# Tuning a minibinder against an archaeal kinase

The starting design is an 83-residue minibinder that lays its first strand alongside a strand of its target, an archaeal non-specific serine/threonine protein kinase, and rests a helix on the neighbouring surface. Every structure and binding outcome here is computed, and none is measured.

Target: MLEKLETIGVKALKLISISDKDMVIKMEYIDGKKLSEHLNKTNMADICPKIGTIIAKLHANNIIHGDLTTSNMLLLKDEVYLIDFGLSFHSTKIEDKAVDLHLMKQALKSRHHSIWQHCFGLIASEYKKHYEDSEMVLKRLEKVEQRGRYK

Starting design: GRYRYRVEASRVGGDEVVVVDATITPLAQDRRRVTVDLTLTAGPLVMRRRATLPKRALLYWIMKNINEFARRVSAYQRRLAAQ

Predicted complex (target, then binder):
């Protein structure tokens, strides 16, 4: 997963090496601003399109993140980093991509209640610019939301 | 058994390296899951964290805690500089 993210241009964790002989793990860390604490009405127009681009890149490459929350996002030097792919998986299904977007929307409602609708609108607008099948995903999202959490 | 790793984490966009101790214990009932104990230390600052999680989430969880610790160290250093 980590190597594929670099190839598709998604900013995330980079693993440098694991040595079981020396019992050493070498990796990168990102000392950035946690979006759950930093995202607000004055910066959402700059940040939310970047989130939309990242999700579009993931879905265009059939990667489902599985935990799209602003707690898993850091801002460093005007770039958004996703920091937890622990629930991610590969899927070509429009349904799974729609569920991924539903998770993003629910996270915004929960953490950023006063701005969530505008934030998701910005995300979806940018998502549509960067992913060929985005309209099918967004139409499916309406169905997912009608069914609630059951599929 | 228990596995003790030294984690060396390099800051993106900088030269700093954070060194932490990670103790990783696989669960006997489900080998896909581990308990991890982290100890992060920088001068007087110490942060300890423990979780049980899937093996595939391990490195992401470690990085999240290193990032949190790095923010705490930066805040502490700014407070000292303001005195």
């Amino acid at each position: 997963m980590l190597e594929k993210l670099e190839t598709i241009g998604v900013k995330a964790l980079k693993l440098i090496s694991i040595s079981d002989k020396d019992m050493v793990i070498k990796m990168e860390y990102i000392d950035g601003k946690k979006l759950s604490e930093h995202l607000n009405k004055t910066n959402m127009a700059d940040i939310c399109p970047k989130i939309g681009t990242i999700i579009a890149k993931l879905h265009a490459n059939n990667i489902i993140h599985g935990d799209l929350t602003t707690s898993n996002m850091l801002l460093l030097k005007d770039e958004v980093y996703l920091i937890d792919f622990g629930l991610s998986f590969h899927s070509t299904k429009i349904e799974d991509k729609a569920v991924d977007l539903h998770l993003m929307k629910q996270a915004l409602k929960s953490r950023h209640h006063s701005i969530w609708q505008h934030c998701f609108g910005l995300i979806a607008s940018e998502y549509k610019k960067h992913y060929e099948d985005s309209e099918m995903v967004l139409k499916r999202l309406e169905k997912v939301e009608q069914r609630g959490r059951y599929k | 058994g228990r596995y003790r790793y030294r984690v060396e984490a390099s800051r993106v966009g900088g030269d700093e390296v954070v060194v932490v101790d990670a103790t990783i214990t696989p669960l006997a009932q489900d080998r896909r899951r581990v308990t991890v104990d982290l100890t992060l230390t920088a001068g007087p600052l110490v942060m300890r964290r423990r979780a049980t999680l899937p093996k595939r989430a391990l490195l992401y969880w470690i990085m999240k805690n290193i990032n949190e610790f790095a923010r705490r160290v930066s805040a502490y250093q700014r407070r000292l500089a303001a005195q």

Binder residues 6–12 form backbone hydrogen bonds with target residues 23–29, while the helix reaches the target's loops around I30 and I83–G86. Each mutant is built on the best design so far, and its swaps carry forward only if it does better.

## 1. W61F

Is W61F predicted to be deleterious to binding?

Result: Yes, deleterious. Neither aromatic ring touches the target steadily at this helix position, though the binder's R6 and K64 lose some packing. The larger ring may support the binder's own fold.

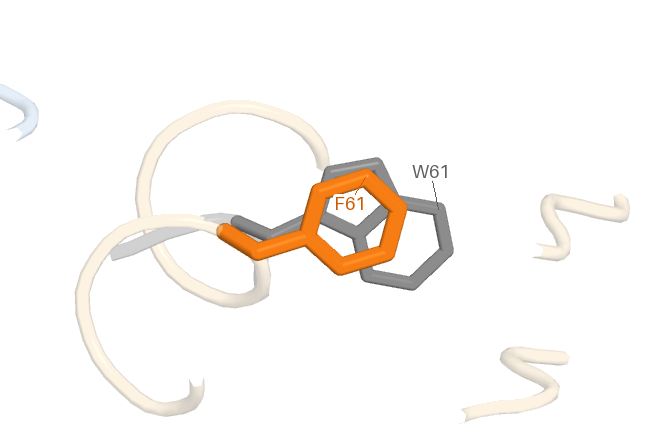
W61F, with the old side chain gray and the new one orange; target residues, blue in these close-ups, are too distant to appear. These views use one predicted model apiece and draw its polar contacts as dashes; some don't hold up in repeat predictions, and the text doesn't count them.

## 2. M63Y

Is the predicted effect of M63Y positive, negative or null?

Result: Null. From the helix, methionine packs against the target's L13, M27, Y29 and I83. Tyrosine keeps all but M27, suggesting that this hydrophobic patch accepts either a flexible chain or a ring.

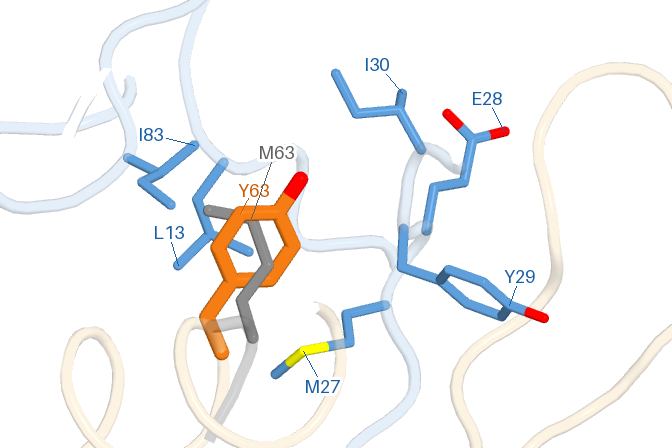
M63Y beside target residues L13, M27, Y29 and I83.

## 3. V7I

Is V7I predicted to strengthen or weaken binding?

Result: To weaken it greatly. Both side chains meet the target's I25 and M27, but farther along the binder's strand, Y3 and Y5 lose contacts. Isoleucine's extra carbon may crowd a snug site and shift the strand.

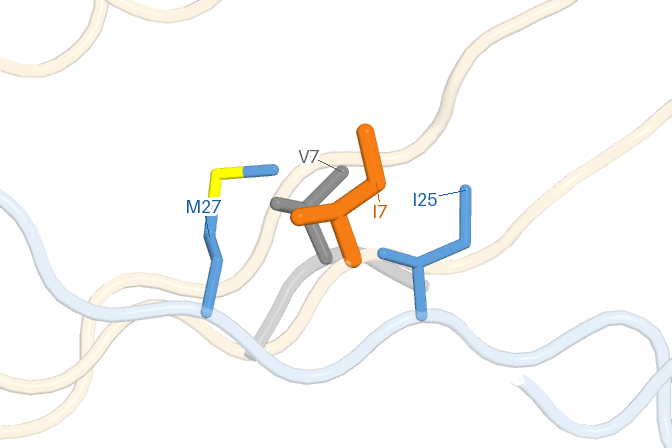
V7I beside target residues I25 and M27.

## 4. Y60L

Where does Y60L land in predicted binding, relative to the best design so far?

Result: Far below it. Tyrosine reaches from the helix to the target's L2, L13 and D84–G86, whereas leucine meets only I83. The binder's R56 also loses its hydrogen bond to the target's G86 backbone. Leucine seems too small to span this site.

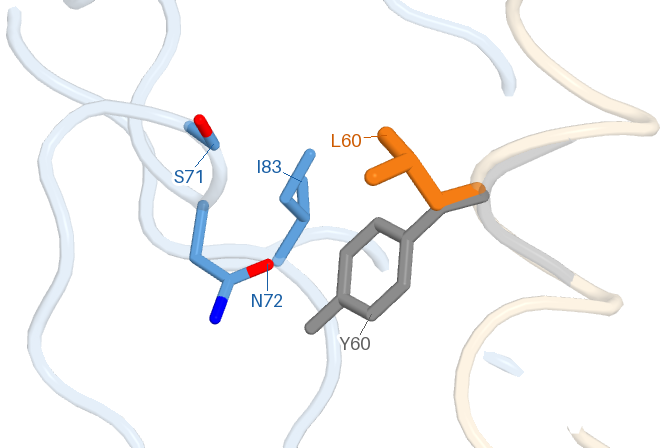
Y60L with target residues S71, N72 and I83, the old binder laid onto the new pose.

## 5. L59M/N67D

Does L59M/N67D show enhanced predicted affinity?

Result: No, it is sharply diminished, and the mutant has no reliable placement on the target. Before the swaps, L59 packs on the target's L15 and I25, and N67 hydrogen-bonds to its I30 backbone. Aspartate lacks asparagine's donor group and methionine reshapes the packing, so either helix swap could be responsible.

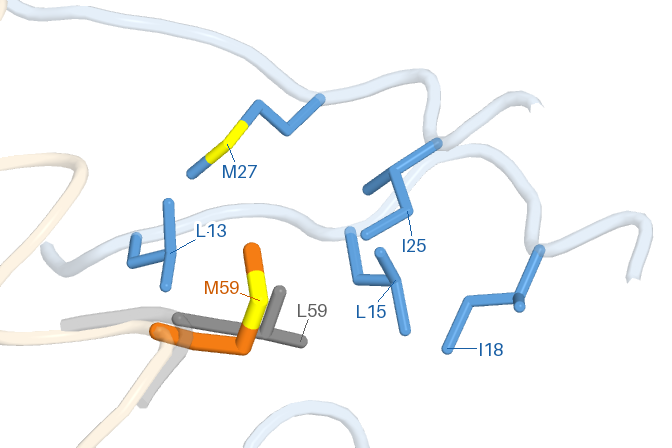
L59M near target residues L15, I18 and I25, the mutant laid onto the earlier design's pose.

## 6. E8I/Y60F

In which direction does E8I/Y60F move predicted binding?

Result: Downward. Isoleucine keeps the strand's backbone hydrogen bonds but loses glutamate's packing on the target's V24 and K26. Phenylalanine touches the same residues as tyrosine, while the binder's nearby M63 and K64 slip off the target's I83. The two swaps cannot be judged separately.

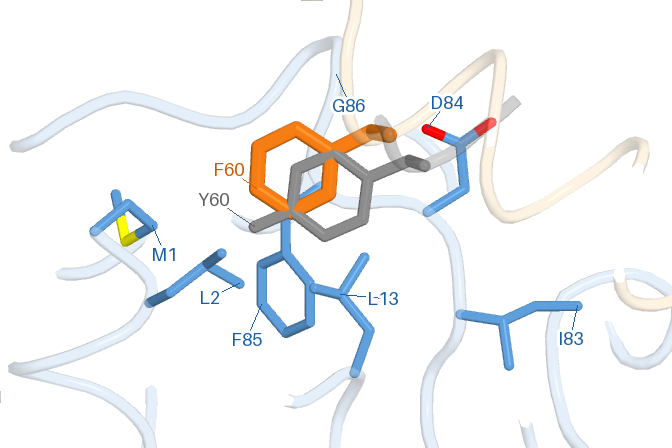
Y60F among target residues L2, L13, D84, F85 and G86.

## 7. Y5I

Is Y5I expected to harm binding?

Result: Yes, severely. On the binder's first strand, tyrosine covers the target's M23, V24 and I25 and hydrogen-bonds to its D20. Isoleucine retains only I25, probably because a short, branched chain cannot cover the same surface.

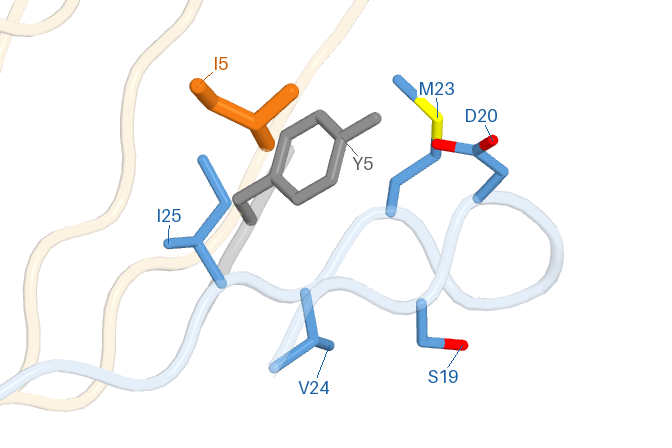
Y5I with target residues D20, M23, V24 and I25.

## 8. R11K

Is the modelled effect of R11K on affinity positive, negative or null?

Result: Null. Both residues pack on the target's Y29 and D31 near the strand's end. Lysine adds a salt bridge to D31, but the swap conserves charge, and contacts elsewhere are both gained and lost.

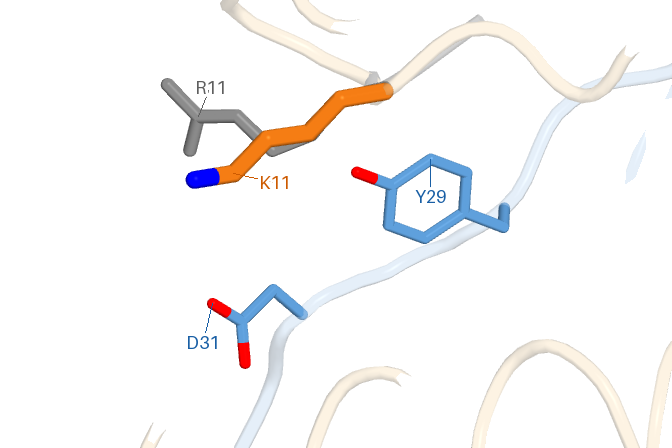
R11K beside target residues Y29 and D31.

## 9. Y60E

Should Y60E strengthen or weaken predicted binding?

Result: It weakens it greatly, leaving no trustworthy pose. Glutamate would bring a negative charge to the site between the target's L2, L13 and F85, close to its acidic D84. That likely suits the site poorly, and the ring's broad surface is gone too.

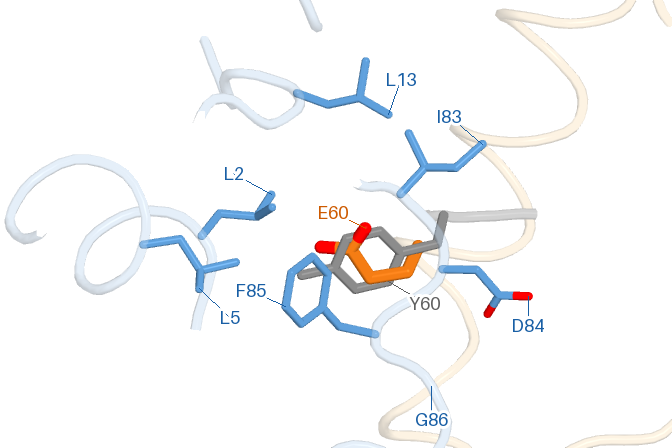
Y60E with target residues L2, L13, D84 and F85.

## 10. A9P/V20A

Where does A9P/V20A stand in the predictions against the best design so far?

Result: Above it, so both swaps carry forward. Proline packs on the target's Y29 as alanine does, and position 20, on the second strand, has no steady target contact either way. The binder's P54 and A57 gain contacts with the target's L87 and G86, while its S10 loses a backbone hydrogen bond to Y29. This mutant alone cannot show which swap helps.

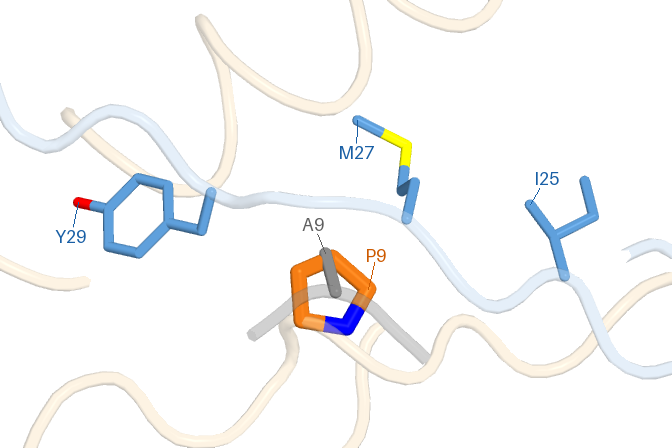
A9P near target residues I25, M27 and Y29.

## 11. S74R

Does S74R enhance computed affinity?

Result: No, it is comparable. Serine, late in the helix, only grazes the target's Y29 and D31. Arginine packs on D31 and forms a salt bridge with it, but at the interface's edge, competition from water may cancel the benefit.

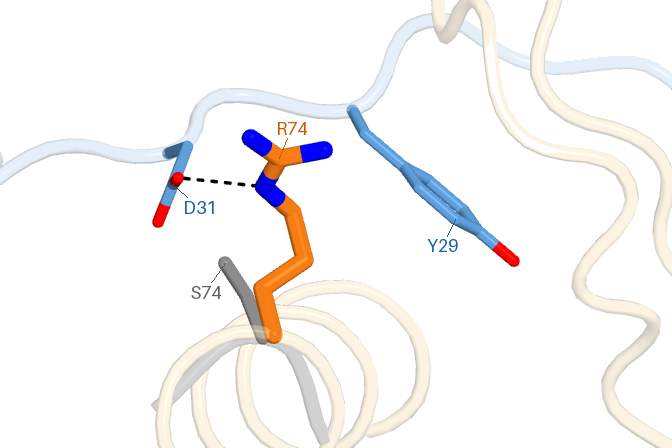
S74R beside target residues Y29 and D31.

## 12. L59I

Which way does L59I shift predicted binding?

Result: Neither way. In the current design, leucine packs on the target's I18, and isoleucine does the same. This helix position appears indifferent to where the side chain branches.

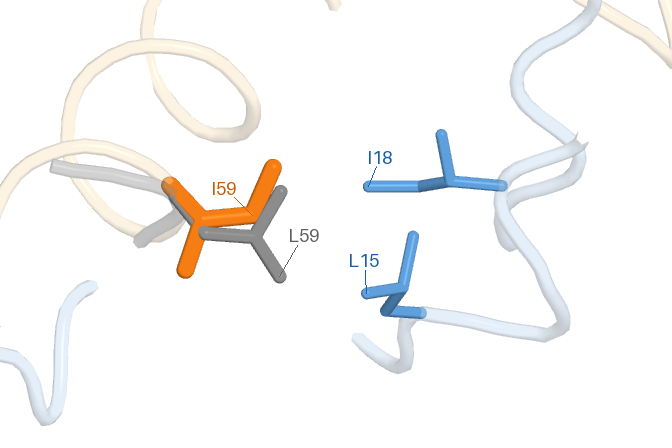
L59I near target residues L15 and I18.

## 13. Y5W

Is Y5W deleterious to modelled binding?

Result: No, it is neutral. Tryptophan keeps tyrosine's packing on the target's I18 and M23–I25 but loses the hydrogen bond to D20. Set beside Y5I, this suggests that broad aromatic coverage matters more than that bond.

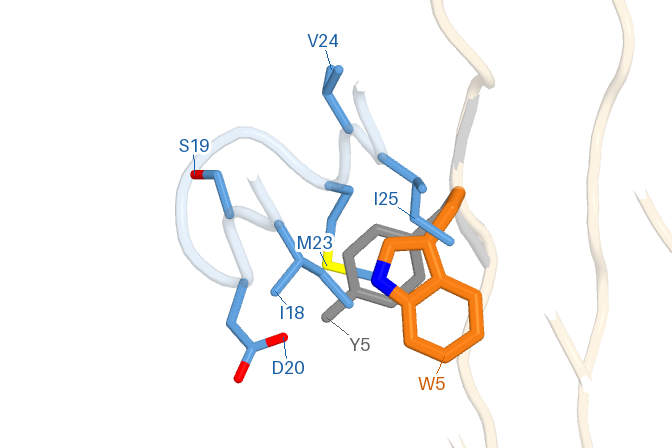
Y5W with target residues I18, D20, M23, V24 and I25.

## 14. P9A

Is the predicted effect of P9A positive, negative or null?

Result: Positive, and the swap carries forward. Alanine touches the target's M27 as well as Y29. The binder's S10 regains its backbone hydrogen bond to Y29, and its Y3 and V7 recover lost packing. Proline's constrained backbone probably distorts the strand pairing.

The design now differs from the start only by V20A, which points to that swap as the source of the earlier gain. Direct contacts do not explain why it helps.

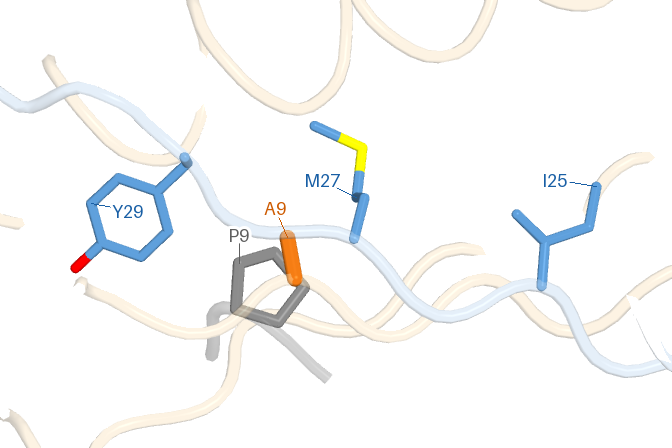
P9A near target residues I25, M27 and Y29.

## 15. S10F

Is S10F predicted to strengthen or weaken binding?

Result: Neither; it stays about the same. The backbone hydrogen bonds to the target's M27 and Y29 persist. The ring adds packing on its K26, but the binder's A9 loses its own packing, perhaps an even trade.

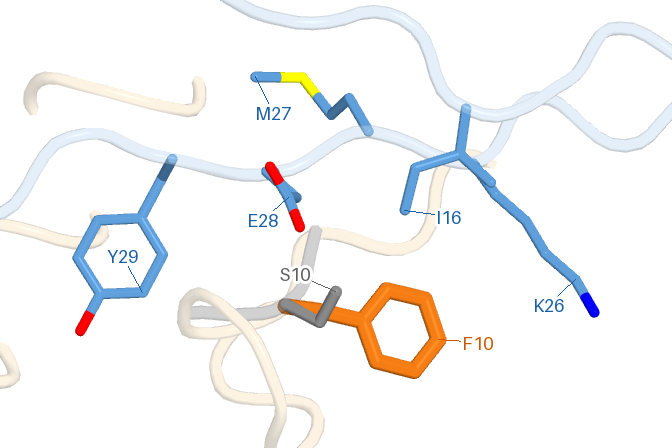
S10F beside target residues K26, M27 and Y29.

## 16. Y5L/R71L

Where does Y5L/R71L land in predicted affinity?

Result: Below the best design so far. L5 keeps the target's M23 and I25 but loses V24 and D20. On the helix, R71 hydrogen-bonds to the target's G32 backbone, packs on its L74 and sits near its positively charged K34. L71 removes that charge clash but also the bond, and touches only D31. The drop echoes Y5I, though either swap may contribute.

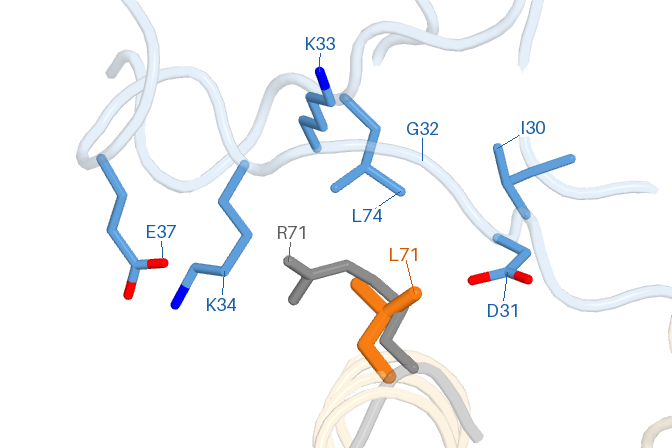
R71L with target residues D31, G32, K34 and L74.

## 17. R71Q

Does R71Q show enhanced predicted affinity?

Result: Yes, enhanced, and the swap is kept. Glutamine preserves the hydrogen bond to the target's G32 backbone and packs on its I30 and D31 in place of L74. A neutral amide plausibly offers arginine's hydrogen bond without the repulsion from the target's K34.

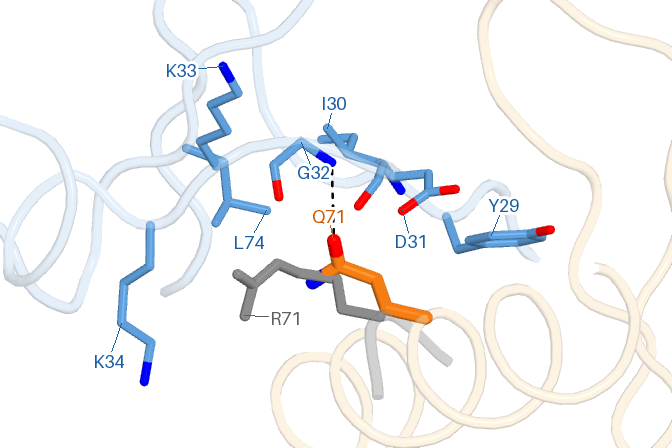
R71Q with target residues I30, D31, G32 and K34.

## The final design

The best design overall is V20A/R71Q. It has a confidently modelled interface and is predicted to bind far better than the start.

Final design: GRYRYRVEASRVGGDEVVVADATITPLAQDRRRVTVDLTLTAGPLVMRRRATLPKRALLYWIMKNINEFAQRVSAYQRRLAAQ

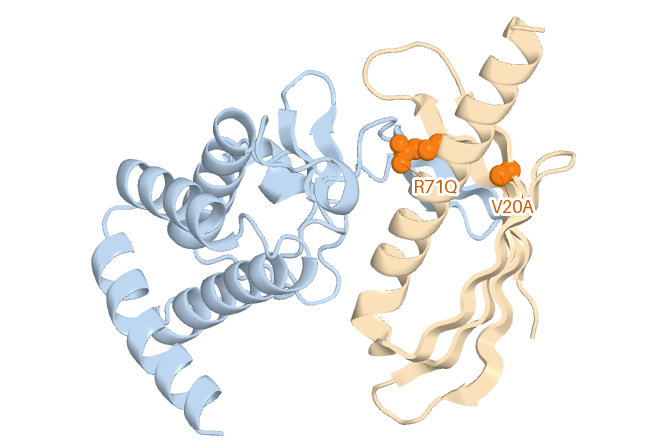
The final complex, with the target pale blue, the binder pale orange and the side chains that differ from the start as orange spheres.

## What this target wants

The predictions favor a binder strand paired closely with the target's M23–Y29. Along that strand, position 5 wants a large aromatic, tyrosine or tryptophan, position 7 prefers valine to isoleucine, and position 9 prefers alanine to proline.

On the binder's helix, they favor tyrosine at 60 against the target's L2, F85 and G86, where leucine and glutamate fare very poorly. Position 71 does best with a neutral hydrogen-bond donor, avoiding positive charge near the target's K34. Position 63 accepts methionine or tyrosine, and 59 leucine or isoleucine. E8 and N67 are sensible to keep, although their swaps appear only in pairs.

Extra salt bridges to the target's D31 bring no predicted gain. Binder residues without steady target contact still count, with the predictions favoring tryptophan at 61 and alanine at 20.